# Replacements in a nanobody against a YqgE/AlgH family protein

A loop phenylalanine was the landmark of this site on the target, a YqgE/AlgH family protein from Chitinophagaceae, and the starting nanobody laid its CDR3 against it. All structures and binding outcomes described here were computed, not measured.

Target: MENASSLGKIIISTPDNNDPNFVQTPILLVEHNDRGAVGFVLHFPLKRNLNELSEFTHYPPIPIYIGGPVDQEHLFFLHRRPDLIDDGTHIMDGIYYAGNFQQVLMHLQDQTLTEKDIRLFIGYAGWDPQQLEDEIKEGSWMVSEHPASYVFDYAQASNKV

Starting nanobody: QVQLVESGGGLVQAGGSLRLSCAASGSTSSIQIMGWYRQAPGKQREVVATSDILGYPSYADSVKGRFTISRDNDKNTVDLQMNNLKPEDTADYYCRALTIDRSPRIYLYWGQGTQVTVSS

Computed backbone of the complex, before any changes:
Amino acid sequence: MENASSLGKIIISTPDNNDPNFVQTPILLVEHNDRGAVGFVLHFPLKRNLNELSEFTHYPPIPIYIGGPVDQEHLFFLHRRPDLIDDGTHIMDGIYYAGNFQQVLMHLQDQTLTEKDIRLFIGYAGWDPQQLEDEIKEGSWMVSEHPASYVFDYAQASNKV
Amino acid sequence: QVQLVESGGGLVQAGGSLRLSCAASGSTSSIQIMGWYRQAPGKQREVVATSDILGYPSYADSVKGRFTISRDNDKNTVDLQMNNLKPEDTADYYCRALTIDRSPRIYLYWGQGTQVTVSS
């Protein structure tokens, strides 16, 4: 049986009861297959918008989030406008991972795509093959009851700290 | 594991300046955000300023234009230059680091704090 998978689910790290510094953090899984897993850490805004990056000074101020420690020199995105953005991967609940970024930029510029439709990340969280499955089995992660669309409802909880 | 040590606090008259410094050691490559928080007696701890992995600052409204945060990734320090100090800036000042390791796990680390007293 090759069924993945926690694709499109939000996982939450379980507490280390001996480490008072540990923070439970939701991560939305956007890839989960035999090559491993990819997710985005939710709720940690960079405090910097798209138009503050030198490549994008002429675009709207779309918030950027820290998605994880891997490949932090690149932007990644989620969206819910497959009518506007081609080639994305449906993950769950009408939410798409990646796709044609030039269409993203065009529709941000003409304002048919807004911050309610897209979430931008610097970097991602990664797992090697079988790593996430093993970590779930050993109890390091719990699968959240939150739907994937929670990514767009986001942020109210993450800044408590 | 990250350890944070603050320095630079003290007594200063209103209108004066202080520079706080926070030195990080340990697993410093995992640090994403460093910042300064403060807590006056009987009040909740509040954010003062943060500096993210790209070096961009964010400031509480009450300190904008007066305080400047700067981060030195080579020395693993974050400094807070505080100018035009007011009595209401009197507080314990704490350095905080948010880390994300490659596992990925998220941690928040606090320093022990440094006292700033601004006399009228």
């Amino acid at each position: 049986m090759e069924n993945a998978s926690s694709l499109g689910k939000i996982i939450i790290s379980t507490p280390d009861n001996n480490d008072p510094n540990f923070v439970q953090t939701p991560i939305l899984l956007v890839e989960h297959n035999d090559r491993g897993a990819v997710g985005f850490v939710l709720h940690f805004p960079l405090k910097r918008n798209l138009n503050e990056l030198s490549e994008f000074t002429h675009y709207p101020p779309i918030p950027i989030y820290i998605g994880g420690p891997v490949d932090q020199e690149h932007l990644f995105f989620l969206h819910r406008r497959p009518d506007l953005i081609d080639d994305g991967t449906h993950i769950m609940d009408g939410i798409y991972y990646a796709g044609n970024f030039q269409q993203v930029l065009m529709h941000l510029q003409d304002q048919t795509l807004t911050e309610k439709d897209i979430r931008l990340f610097i970097g991602y969280a990664g797992w090697d093959p079988q790593q996430l499955e093993d970590e779930i089995k050993e109890g390091s992660w719990m699968v959240s009851e939150h739907p994937a669309s929670y990514v767009f409802d986001y942020a109210q909880a993450s800044n408590k700290v | 594991q990250v350890q944070l040590v603050e320095s630079g606090g003290g007594l200063v008259q209103a209108g004066g300046s202080l520079r706080l410094s926070c030195a990080a050691s340990g697993s410093t490559s995992s640090i994403q955000i460093m910042g300064w928080y403060r807590q006056a007696p009987g009040k909740q701890r509040e954010v003062v300023a943060t500096s993210d992995i790209l070096g961009y600052p964010s400031y509480a409204d009450s300190v904008k234009g007066r305080f400047t945060i700067s981060r030195d990734n080579d020395k693993n320090t974050v400094d807070l230059q505080m100018n035009n100090l007011k009595p209401e800036d009197t507080a314990d000042y704490y350095c905080r680091a948010l880390t994300i390791d490659r596992s990925p796990r998220i941690y928040l680390y606090w320093g022990q704090g440094t006292q700033v007293t601004v006399s009228s």

That phenylalanine was F22, with each chain numbered sequentially rather than by an antibody scheme. Every replacement was made in the template, meaning the best nanobody so far.

## S58D

Predicted binding was essentially unchanged by S58D. In CDR2, serine and aspartate alike only grazed target K47, despite the new opposite charge. Binder Y56 gained a hydrogen bond to the backbone of target E52, and binder I100 met target F44, but the template was kept.

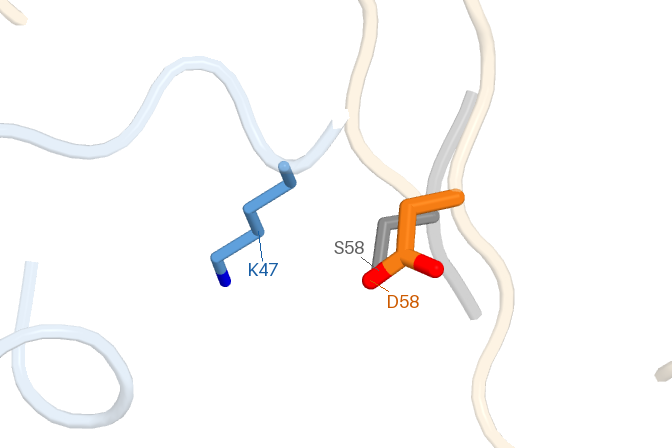
S58D beside target K47, with the old side chain gray, the new one orange and the target blue. These views use one predicted model apiece and draw its polar contacts as dashes; the discussion ignores those that don't recur across predictions.

## P104T

P104T was computed to be neutral. The CDR3 proline rested against target I27, A125, W127 and W141, and threonine exchanged the tryptophans for target P69. Binder R105 also gained a hydrogen bond to the backbone of target T14, so gains may have offset losses. Proline stayed.

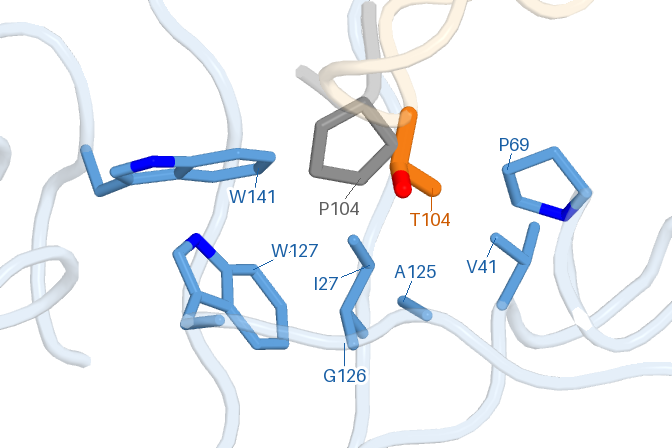
P104T among target I27, P69, A125, W127 and W141.

## R102Y

The R102Y mutant was predicted to bind worse. Arginine in CDR3 had only brushed target P69 and G126, yet the mutant could not be placed reliably. Such light contacts do not explain the loss.

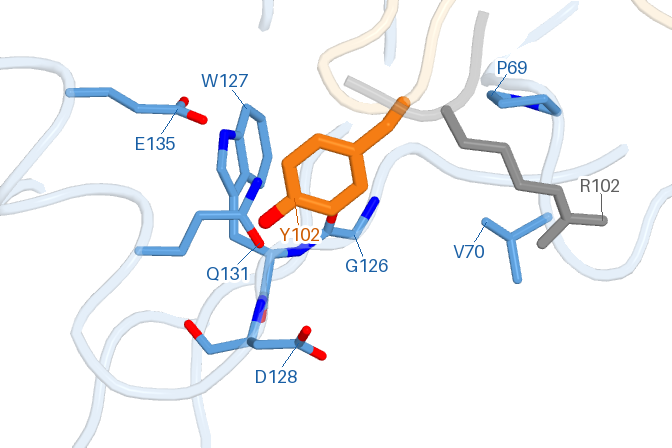
R102Y laid onto the template's pose, near target P69, G126 and D128.

## I100Q

The calculation disfavored I100Q. This CDR3 isoleucine had leaned on target P69, and glutamine left the binding mode uncertain. A polar amide was probably a poor partner for the nonpolar proline ring.

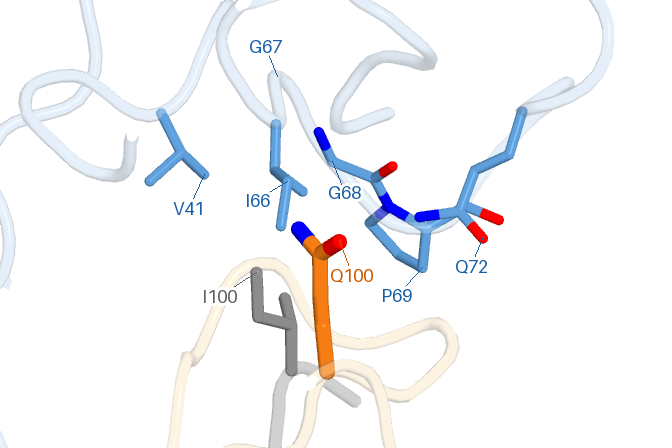
I100Q overlaid on the template's pose, with target I66, G68 and P69.

## Y109L

Y109L was predicted to impair binding. Tyrosine at the end of CDR3 had lain against target N21, whereas the mutant gave no dependable model. A flat ring may cover the asparagine amide better than a branched side chain does.

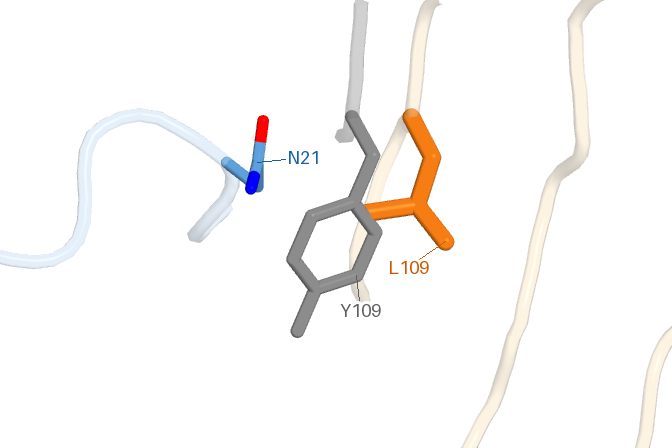
Y109L next to target N21.

## I33G

Predicted binding was weaker with I33G. The CDR1 isoleucine had made a hydrophobic contact with target I66, and the mutant's placement was doubtful. Glycine removes the side chain and loosens the backbone, and either could have mattered.

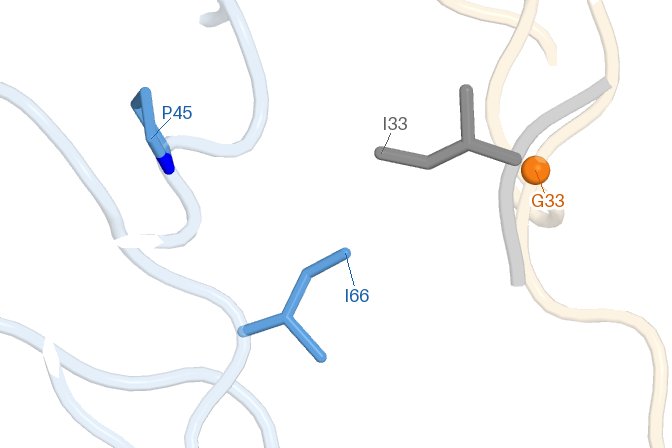
I33G set onto the template's pose, beside target P45 and I66.

## D101Q

D101Q was computed to be unfavorable. The CDR3 aspartate had scarcely reached target P69, and no trustworthy complex emerged with glutamine. Aspartate might have supported the loop's shape, but the contacts leave the cause open.

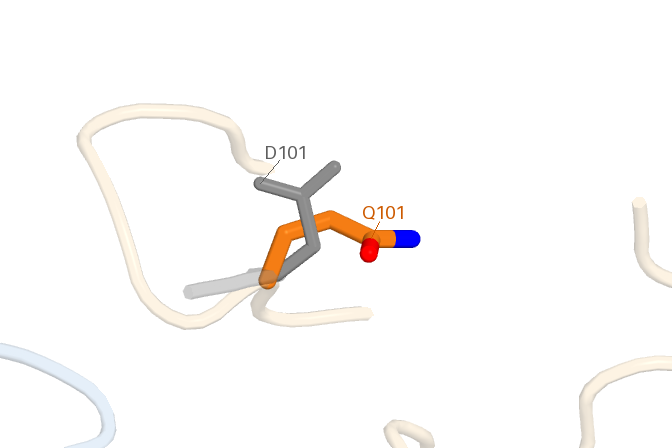
D101Q laid onto the template's pose, with no target residue close enough to draw.

## R105G

The R105G mutant was disfavored by the calculation. Arginine in CDR3 had rested on target F22, while glycine left the nanobody without a convincing position. Arginine's long chain and flat, charged tip suit an aromatic partner, so losing that contact was a plausible cause.

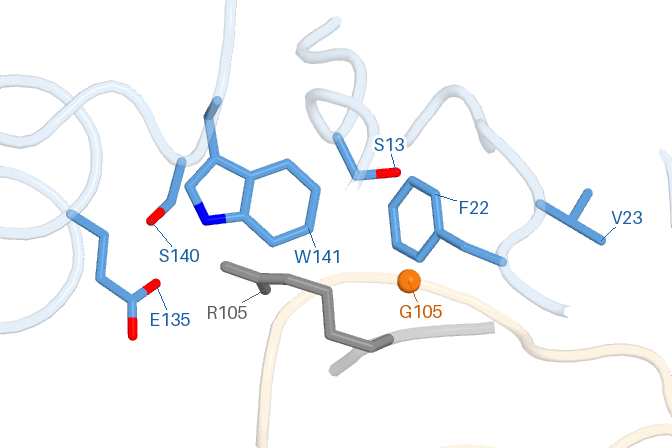
R105G superimposed on the template's pose, near target S13, F22 and S140.

## Y107V

With Y107V, predicted binding was weaker. The CDR3 tyrosine had spanned target D19, N21 and F22, and valine's contacts could not be assigned with confidence. Valine was probably too short to cover that loop.

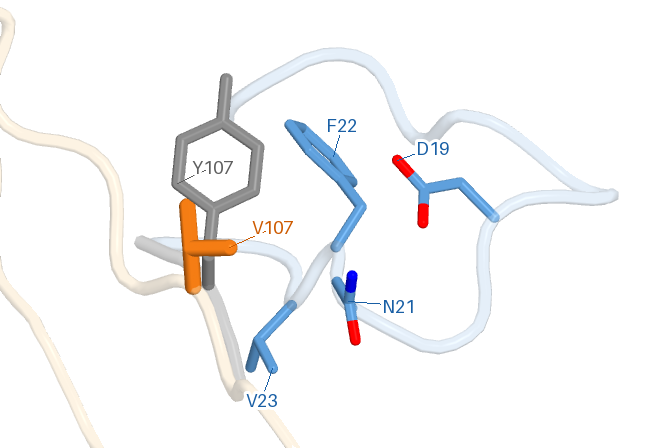
Y107V facing target D19, N21 and F22.

## Y107L

Y107L was also predicted to impair binding. Tyrosine's contacts with target D19, N21 and F22 again gave way to an uncertain model. Since neither aliphatic residue substituted for it, the ring, its reach or its hydroxyl seemed more important than hydrophobicity alone.

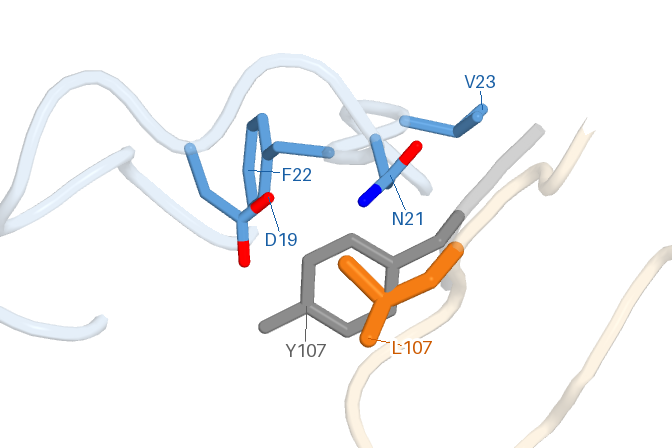
Y107L facing target D19, N21 and F22.

## R105P

R105P was computed to be unfavorable, so the starting nanobody remained the template. As with glycine, no reliable arrangement replaced the one with arginine on target F22. A flexible and a rigid replacement had both fared worse, suggesting that the missing side chain was the shared problem.

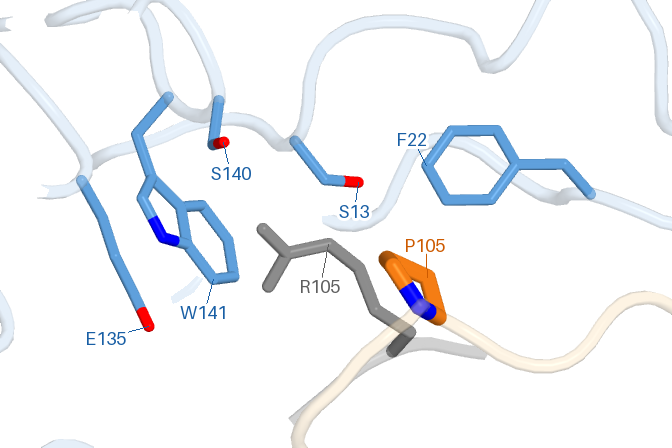
R105P laid onto the template's pose, near target S13, F22 and W141.

## L108A

L108A was predicted to improve binding, and this mutant became the template. Alanine kept the backbone-to-backbone hydrogen bond from CDR3 to target N21 but gave up leucine's contacts with target V23 and V161.

Elsewhere, binder Q32 met target F44, binder I100 met target G68, and binder R105 hydrogen-bonded to the backbone of target T14. The smaller side chain may have let the surrounding loops settle more closely.

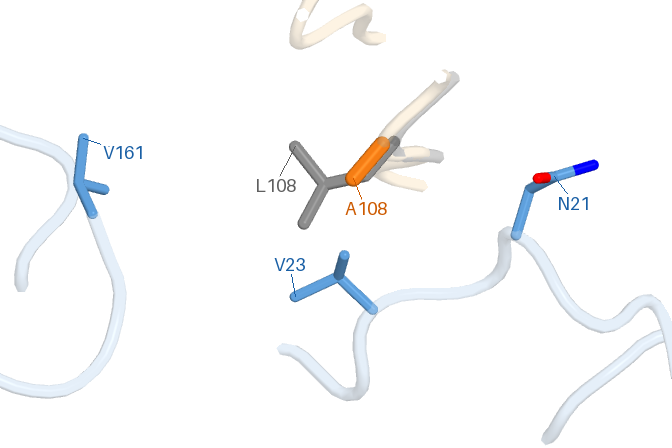
L108A with target N21, V23 and V161.

## S103T

The S103T mutant was predicted to bind worse and was dropped. Either residue at this CDR3 position only skimmed target W127, E135 and W141. Binder D52 gained a salt bridge to target R48, but binder R105 lost its hydrogen bond to target T14. The added methyl group may therefore have acted indirectly, by shifting the loop.

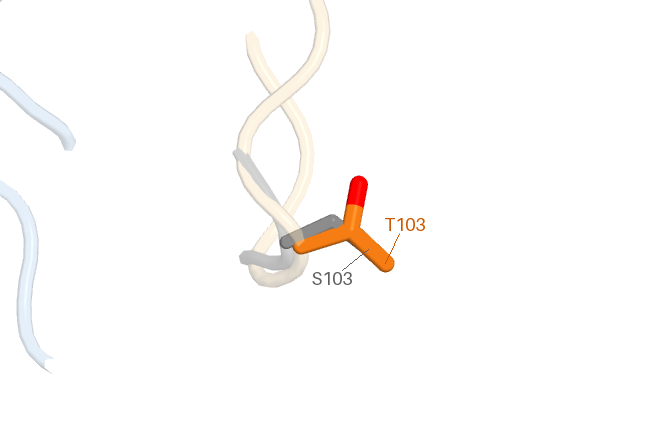
S103T, with no target residue near enough to draw.

## I53K

Predicted binding was stronger with I53K, which joined L108A in the template. The CDR2 isoleucine had made glancing contact with target L46, Q72 and I122, and lysine retained only the light touch on Q72.

Binder D52 traded its contact with target L46 for a salt bridge to target R48, and binder Q32 replaced binder I33 against target I66. The benefit plausibly came from this rearrangement, with lysine better suited to a loosely packed position.

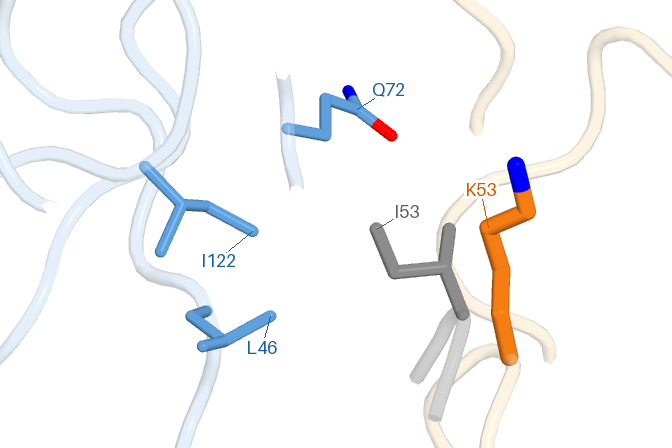
I53K near target L46, Q72 and I122.

## S58D with L108A and I53K

This time the calculation favored S58D, and it was carried forward. Serine had no consistent target contact in this template, whereas aspartate lay against target K47, a complementary charge, although no salt bridge was assigned. Binder D52 also regained target L46. The same replacement had been neutral earlier, so the intervening changes may have positioned CDR2 to use it.

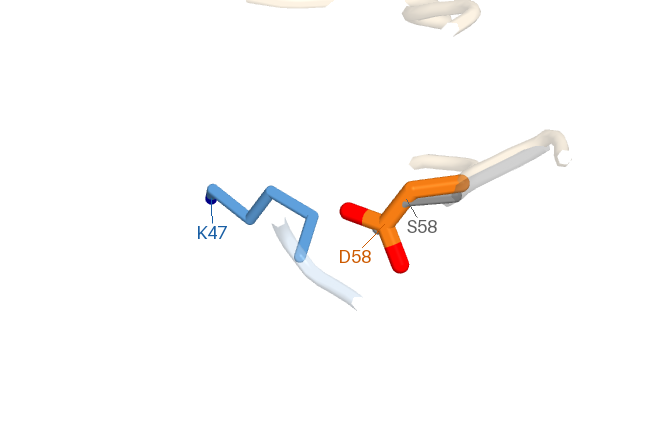
S58D beside target K47.

## S103T with L108A, I53K and S58D

On this template, S103T left predicted binding about level and was not adopted. Both side chains again sat at the fringe of target W127, E135 and W141. No contact was lost elsewhere, consistent with the earlier penalty having been indirect.

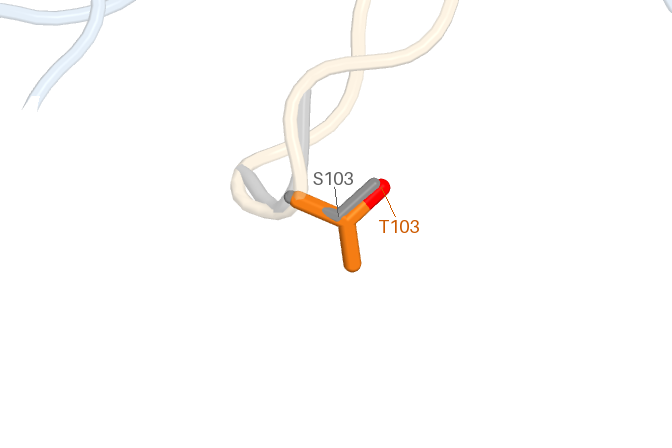
S103T, with no target residue within drawing range.

## L54F

L54F made no appreciable difference to predicted binding, and leucine was retained. In CDR2, leucine had leaned on target R48, while phenylalanine reached target I122 instead. The exchange appeared to be an even one.

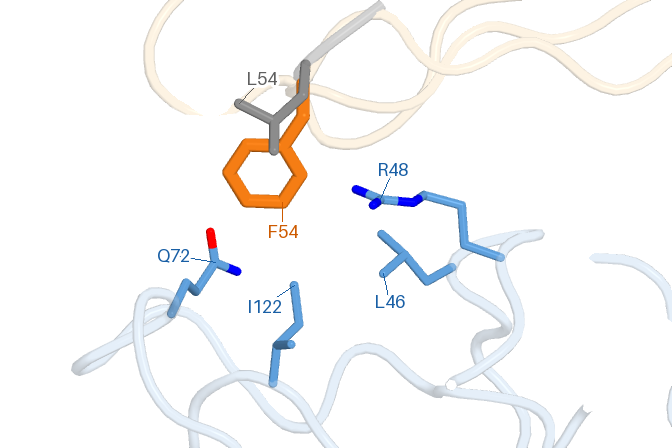
L54F among target L46, R48, Q72 and I122.

## The design with I53K, S58D and L108A

The best design combined I53K, S58D and L108A. It was predicted to bind far better than the start, although its modelled interface was only moderately confident.

Best nanobody: QVQLVESGGGLVQAGGSLRLSCAASGSTSSIQIMGWYRQAPGKQREVVATSDKLGYPDYADSVKGRFTISRDNDKNTVDLQMNNLKPEDTADYYCRALTIDRSPRIYAYWGQGTQVTVSS

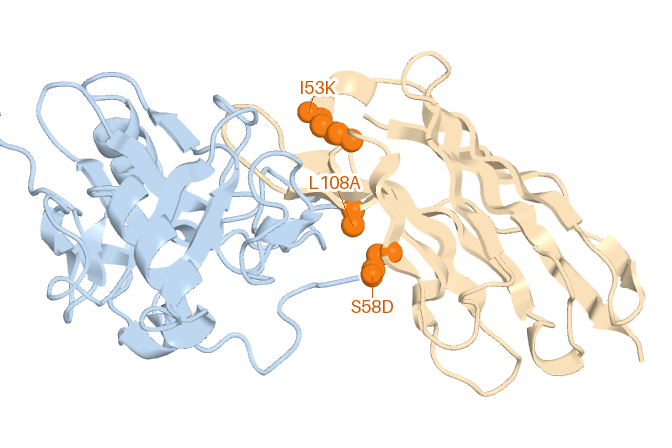
The whole final complex, with the target pale blue, the binder pale orange and the replaced side chains as orange spheres.

## What this target wants from a binder

The predictions favored a CDR3 whose backbone, at binder I106 and A108, hydrogen-bonded to target V23 and N21. Around that pairing they preferred arginine at binder 105 against target F22, tyrosines at 107 and 109 along the same target loop, and a small side chain at 108. Binder I33, L98 and I100 supplied nonpolar contacts across target I66, F44 and P69, while binder position 104 accepted proline or threonine.

In CDR2, the favored design set acidic binder D52 and D58 against target R48 and K47. Lysine was preferred at binder 53, where it hydrogen-bonded to target Q72 in the final model, and leucine or phenylalanine served at 54.

The predictions argued against stripping the side chain from binder 33 or 105, putting glutamine at 100, or making the tyrosines at 107 and 109 aliphatic. They also disfavored D101Q and R102Y, so a CDR3 residue with little target contact was not necessarily free to change.